Biochemist: Which surface of the sporulation protein YabP does this antibody Fv cover? Here are the sequences, numbered sequentially along each chain.

Target: MNDDLANLGQNIILEDRSKLSISGVEQVDNFNENTISLGTVRGGITIKGEDLNISKLNLEDGNVIIDGTINSITYINKEATGGKGGGFLGKMFK

Starting design: VH: EVQLVESGGGLVQPGGSLRLSCAASGYTISSYHIHWVRQAPGKGLEWIGGIKPSNGDTIFSPKFKGRFTISADTSKNTAYLQMNSLRAEDTAVYYCARASRSRGLDYWGQGTLVTVSS VL: DIQMTQSPSSLSASVGDRVTITCRASSSVRFSVFHWYQQKPGKAPKLLIYSFDTLASGVPSRFSGSRSGTDFTLTISSLQPEDFATYYCQQYDLVTGIATFGQGTKVEIK

Structure prediction before any mutation:
Amino acid sequence: MNDDLANLGQNIILEDRSKLSISGVEQVDNFNENTISLGTVRGGITIKGEDLNISKLNLEDGNVIIDGTINSITYINKEATGGKGGGFLGKMFK
Amino acid sequence: EVQLVESGGGLVQPGGSLRLSCAASGYTISSYHIHWVRQAPGKGLEWIGGIKPSNGDTIFSPKFKGRFTISADTSKNTAYLQMNSLRAEDTAVYYCARASRSRGLDYWGQGTLVTVSS
Amino acid sequence: DIQMTQSPSSLSASVGDRVTITCRASSSVRFSVFHWYQQKPGKAPKLLIYSFDTLASGVPSRFSGSRSGTDFTLTISSLQPEDFATYYCQQYDLVTGIATFGQGTKVEIK
């Protein structure tokens, strides 16, 4: 199986401003109840909101689901903190 | 095929030390975390800690901080659990396991028995 | 620290029964991921479900996982003889990097 995440592009689906599904996720770098930072196949994504939590995290297929009140979703062109050398959720060992 | 094999278990007296090895094959340990989990006879699973072998970073359950250390030698594709100041309650089967990217322990070794008896 | 409490501690059921095992977190688990493991006597544990509800490779579809708040549920829709085992939940706290297992649930087949 080739890398279907890169071939299918990336989907971001926001339901009712409270359930955010993102594909193509490679890493989760920085997170708290107001901010989640992701590294993705299409660049970094910063999610801001309130009462954020992770209800699904599957980095084998690159899917993340975030619950809470979503205030903004912003692409950034540089790697999120923790970078490629951060491994799976590398911030957790710092 | 991915395989993890623990070794180094045995009988040790209280206050003693023991080093367990976790030899991995079928993958390169620098690509995944390795965790240690123990199970006392007739009891449940107890998480000890883990290591990121690519840089040596470790994290421990608060219960084990100070007496146990985890290390890895990527050239030997092997992780280690060093146990010091052993007590009778440390008697258990000790497992190593590979942590997937989603932090599930997707491959486990067979376990090695450590018996601490006075 | 997040503690995981499983219920029941043990159960007996017949082949074909629907079995439900619940794991409850002691506090908010906003940034934790959750896994289930199966362990047969004398064997190492085996990953059954990861990331709340995703079946591990080779796991039959009669197994499922779900979440409601701090309650995490493993369901076996139609119990089979090979499902005789002890089941453990596990949370992994993404903030601290610390994992915690539940105490286990032993499933015995009548």

Structural biologist: It covers target strands around Phe31 and Asn53 to Asn58, the loop carrying Glu60, and a greasy tail including Phe88 and Phe93. All structures and outcomes here are computed predictions, untested by experiment.

Biochemist: Would light-chain Y92F tighten or loosen the grip?

Structural biologist: Loosen it, by prediction. Tyr92 rests against target Met92, but the mutant cannot be placed reliably. Only a hydroxyl is removed, so polarity may matter here, though the contacts don't show why.

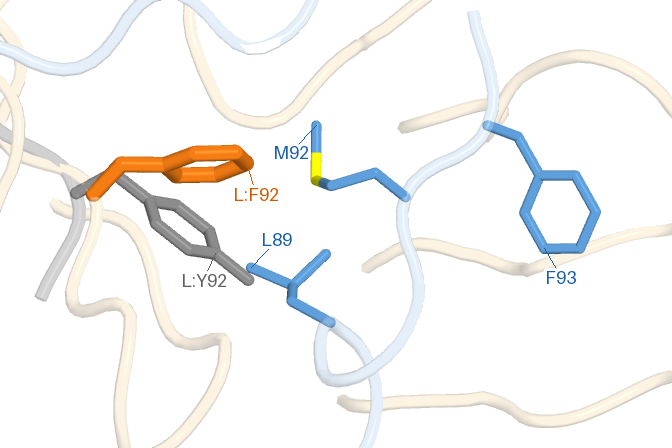
Light-chain Y92F near target Met92, with the old side chain gray, the new orange and target residues blue. Each close-up shows one of several predicted models, with close polar atoms joined by dashes; only those that persist from model to model count as bonds in the text.

Biochemist: What would you expect heavy-chain K52R to do to binding strength?

Structural biologist: Probably nothing. Lys52 grazes target Gly87 and Gly90. Arginine hydrogen-bonds to the Gly87 backbone and meets Phe88, but contacts with a presumably flexible tail may be worth little.

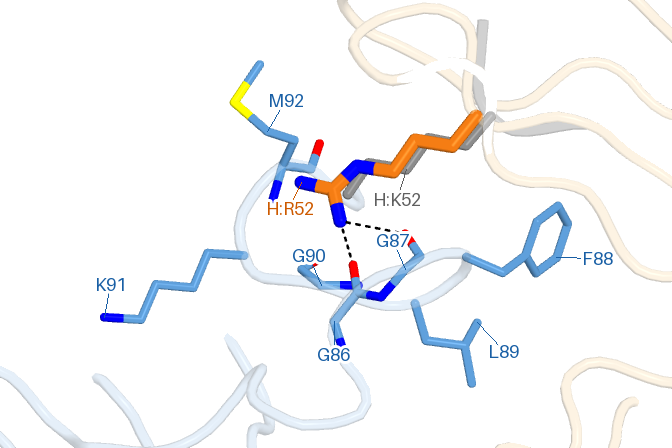
Heavy-chain K52R near target Gly87, Phe88 and Gly90.

Biochemist: Is the interaction likely to be reinforced by heavy-chain S100T+R103S?

Structural biologist: Yes, it is predicted to be, and this becomes the working design. Thr100 keeps serine's hydrogen bond to target Glu60, Ser103 gives up arginine's faint touch on target Met92, and heavy-chain Arg101 gains a bond to the target's Glu26 backbone. The binder's loop may settle better, but neither swap can be credited alone.

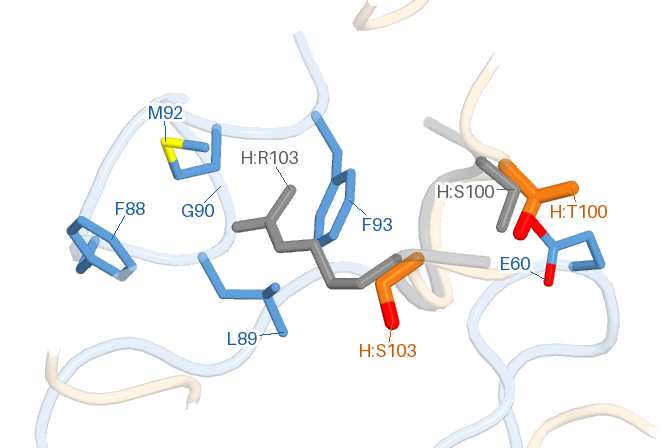
Heavy-chain S100T+R103S near target Glu60 and Met92.

Biochemist: Does heavy-chain R101I + light-chain Y92N change the grip?

Structural biologist: Likely not, so the working design stays. Ile101 retains target Leu59 but loses arginine's hydrogen bonds to Glu26 and Glu60. Asn92 drops tyrosine's marginal tail contacts. Both old side chains seem dispensable, unless the effects cancel.

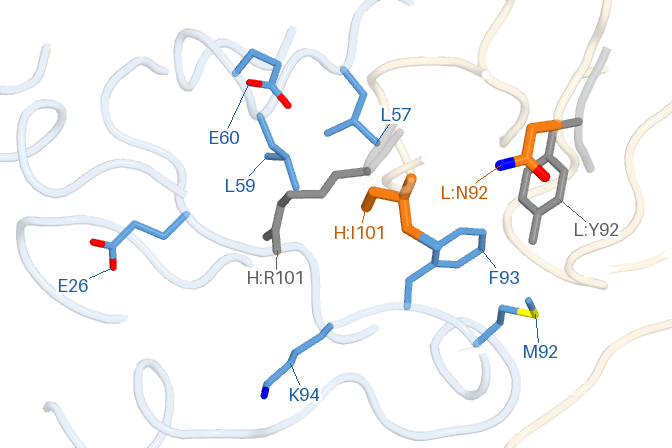
Heavy-chain R101I + light-chain Y92N near target Glu26, Leu59, Glu60 and Met92.

Biochemist: What should heavy-chain K52E do to binding strength?

Structural biologist: Probably nothing. Lys52 now bonds to the target's Lys91 backbone, whereas glutamate lies against Phe93. Tolerating a reversed charge suggests that no particular charge is needed here.

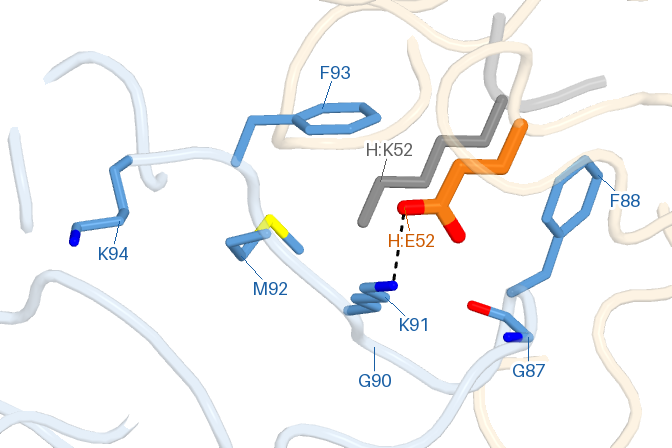
Heavy-chain K52E near target Lys91 and Phe93.

Biochemist: Would light-chain F31Y+S51E reinforce the interaction?

Structural biologist: No, it is predicted to undermine it severely. Light-chain Phe31 nestles among target Phe31, Ile36 and Ile54, while Ser51 bonds to the target's Leu57 backbone. The mutant has no dependable placement. A hydroxyl in a greasy pocket or a larger, charged residue against the strand could each be responsible.

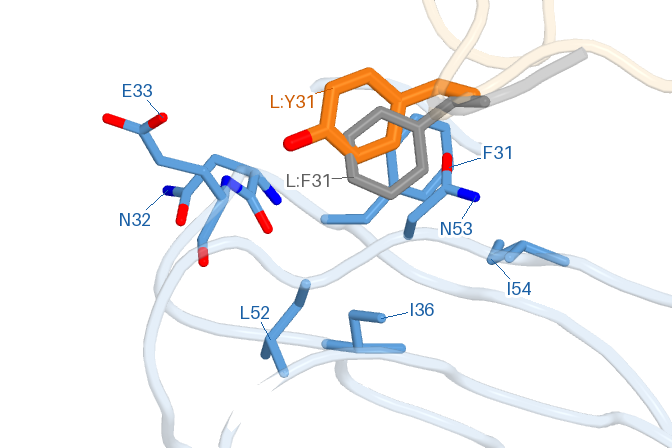
Light-chain F31Y near target Phe31, Ile36 and Ile54.

Biochemist: Would light-chain F52Y tighten or loosen the grip?

Structural biologist: Tighten it greatly, the prediction says, making this the working design. Phenylalanine lies against target Ser55 and Lys56, while tyrosine keeps only Lys56. Nearby, light-chain Phe31 gains a backbone hydrogen bond to target Asn53, and light-chain Thr54 bonds to target Asn58, though light-chain Arg30 loses its salt bridge to target Asp51. The hydroxyl shows no bond of its own, so the benefit may come from reseating the neighboring loops.

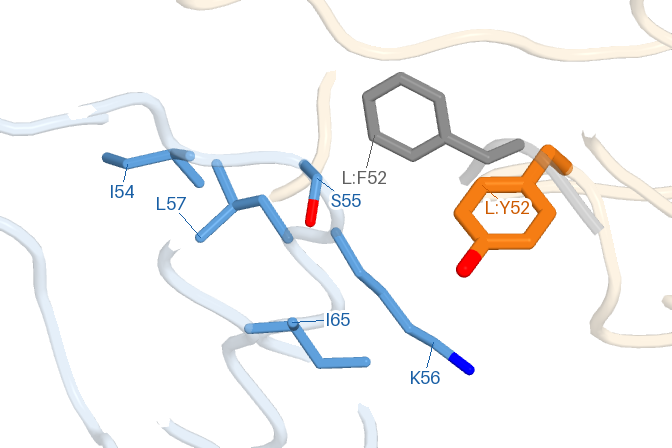
Light-chain F52Y near target Ser55 and Lys56.

Biochemist: What do you expect from heavy-chain R101P?

Structural biologist: Probably no change in strength, although the binder shifts. Proline meets target Phe93 instead of Glu26, Leu59 and Glu60. Heavy-chain Thr100 and Ser102 lose their bonds to target Glu60, but new packing around Leu57, Leu59 and Glu60 may compensate.

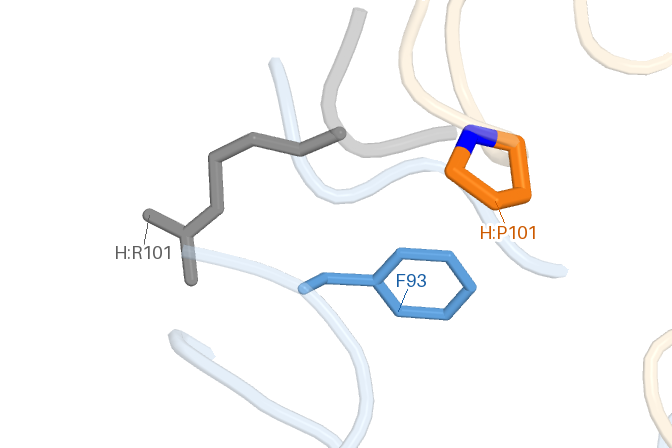
Heavy-chain R101P near target Phe93, with the old binder laid onto the new pose.

Biochemist: Is the interaction likely to be reinforced by light-chain S51P+D53E?

Structural biologist: No, a large loss is predicted. Glu53 keeps aspartate's salt bridge to target Lys56. Proline, lacking both a hydroxyl and a backbone NH, loses serine's bond to the target's Leu57 backbone, and light-chain Phe31 loses its bond to target Asn53. Proline is a plausible cause, but the longer acid could contribute.

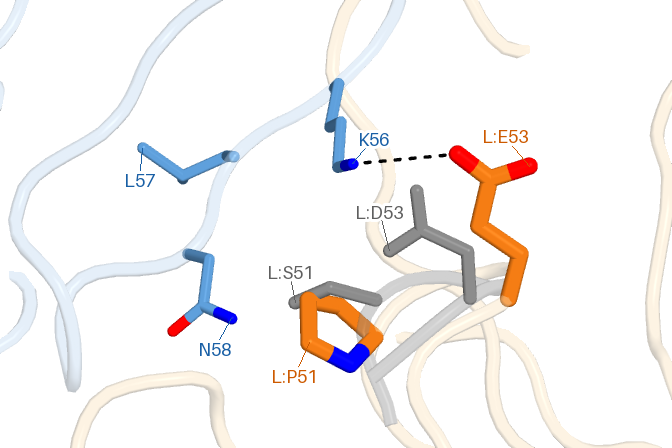
Light-chain S51P+D53E near target Lys56, Leu57 and Asn58.

Biochemist: Would heavy-chain I59F tighten or loosen the grip?

Structural biologist: Neither, likely. Isoleucine sits against target Phe93, whereas phenylalanine only skims Lys91. That Phe93 contact appears expendable.

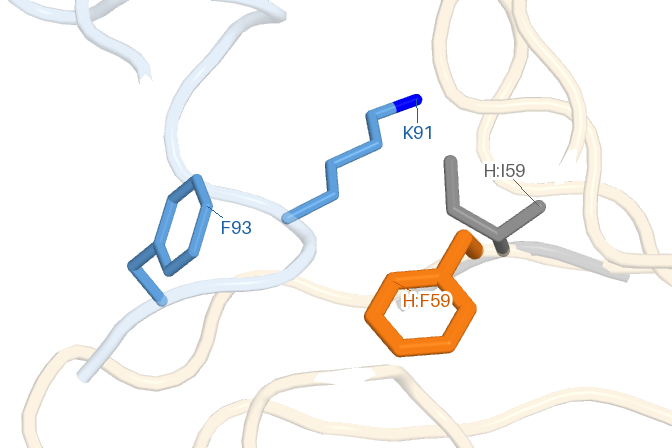
Heavy-chain I59F near target Lys91 and Phe93.

Biochemist: What might light-chain V95Q do to binding strength?

Structural biologist: Probably nothing. Both side chains lean on target Phe31, perhaps because this spot is open enough for a polar tip.

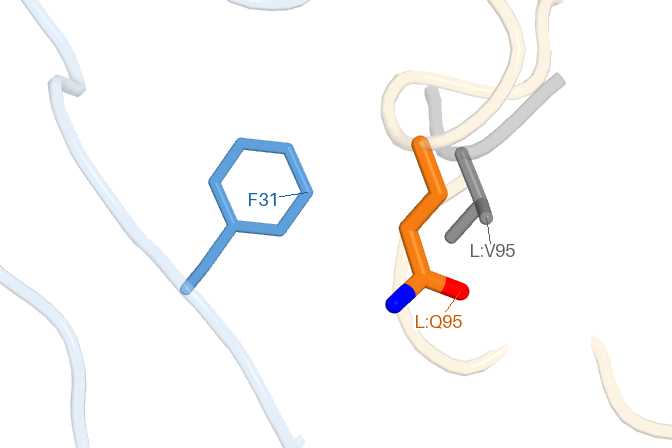
Light-chain V95Q near target Phe31.

Biochemist: Would heavy-chain K52R reinforce the present working design?

Structural biologist: No, it is likely left as is. Lysine now lies against target Phe88 and Phe93, and arginine only brushes that stretch. The tail seems indifferent to the swap.

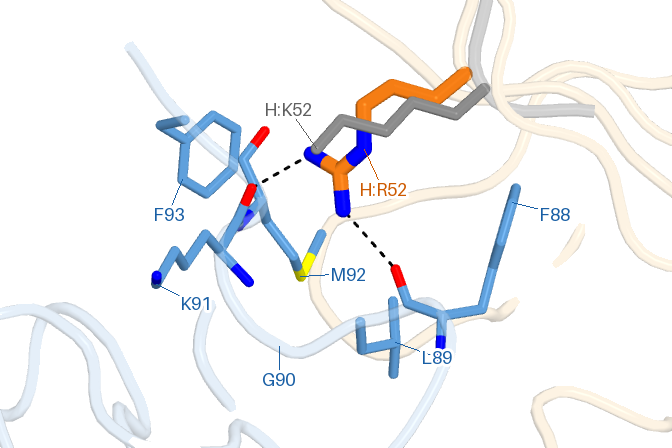
Heavy-chain K52R near target Phe88 through Phe93.

Biochemist: Would light-chain D53G tighten or loosen the grip?

Structural biologist: Loosen it sharply, by prediction, so aspartate stays. Glycine forfeits the salt bridge to target Lys56. Light-chain Phe31 and Arg67 also lose hydrogen bonds to target Asn53 and Ser55. Aspartate may supply both charge and loop shape, since the bridge alone does not rescue S51P+D53E.

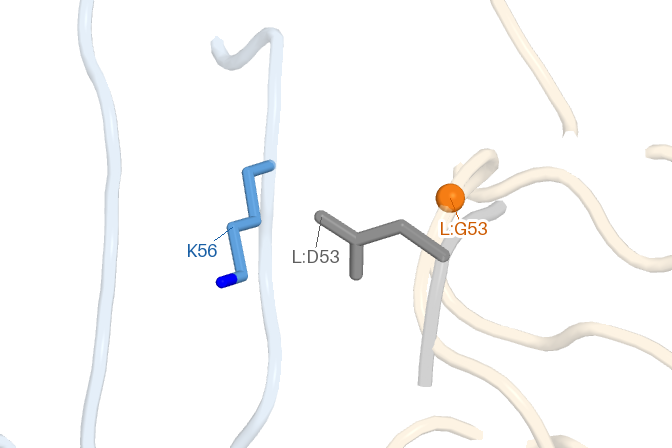
Light-chain D53G near target Lys56.

Biochemist: What would you expect of light-chain Y50I?

Structural biologist: Probably no effect on strength. This framework tyrosine covers target Asn58 and Glu60, which isoleucine hardly reaches, so the ring seems to add little.

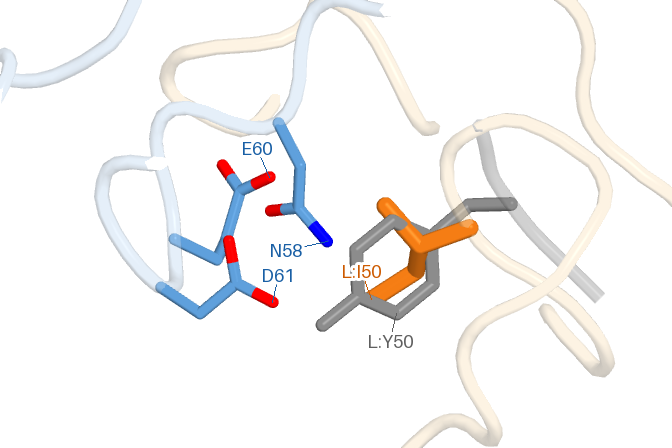
Light-chain Y50I near target Asn58 and Glu60.

Biochemist: Is heavy-chain D57F likely to reinforce the interaction?

Structural biologist: No, it is predicted to stay much the same. Aspartate just grazes target Phe93 and Lys94, while phenylalanine settles against Phe93. Even an aromatic partner apparently earns little from the tail.

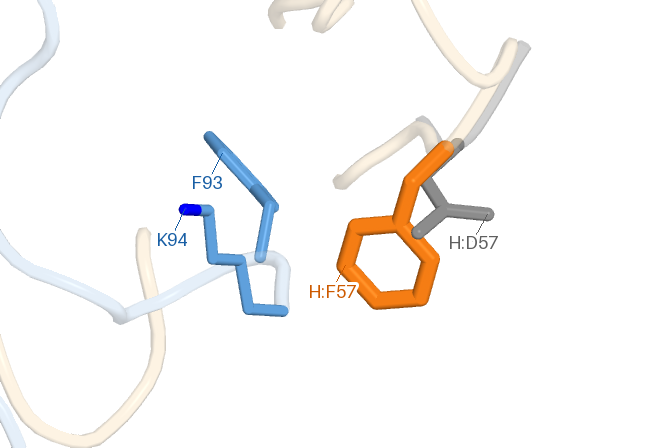
Heavy-chain D57F near target Phe93 and Lys94.

Biochemist: Would heavy-chain S31D tighten or loosen the grip?

Structural biologist: Neither, likely. Ser31 shares a backbone hydrogen bond with target Gly86, and aspartate makes no lasting contact. That bond seems dispensable too.

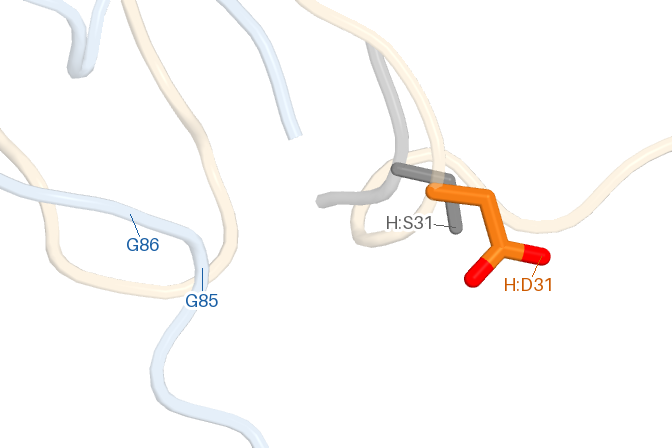
Heavy-chain S31D near target Gly85 and Gly86.

Biochemist: Which design comes out best?

Structural biologist: The one carrying heavy-chain S100T+R103S and light-chain F52Y. It is predicted to bind far better than the start, with moderate confidence in its interface.

Final design: VH: EVQLVESGGGLVQPGGSLRLSCAASGYTISSYHIHWVRQAPGKGLEWIGGIKPSNGDTIFSPKFKGRFTISADTSKNTAYLQMNSLRAEDTAVYYCARATRSSGLDYWGQGTLVTVSS VL: DIQMTQSPSSLSASVGDRVTITCRASSSVRFSVFHWYQQKPGKAPKLLIYSYDTLASGVPSRFSGSRSGTDFTLTISSLQPEDFATYYCQQYDLVTGIATFGQGTKVEIK

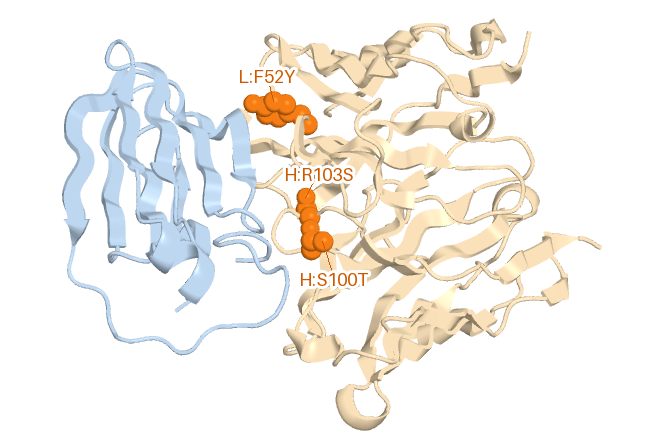
The final complex, with the target pale blue, the binder pale orange and side chains differing from the start as orange spheres.

Biochemist: So what does this target want from a binder?

Structural biologist: The predictions favor a close light-chain fit along target Asn53 to Asn58, with tyrosine at light-chain 52 and aspartate at 53, both meeting target Lys56. They also favor keeping a small hydrogen-bonding serine at light-chain 51 and phenylalanine at 31 in the greasy pocket, although those positions change only in paired swaps. On the heavy chain, they favor Thr100, beside target Glu60, together with Ser103.

They argue against light-chain D53G, F31Y+S51E and S51P+D53E, and against Y92F, at least in the starting design. Extra bulk or a different charge facing the target's tail brings no predicted gain.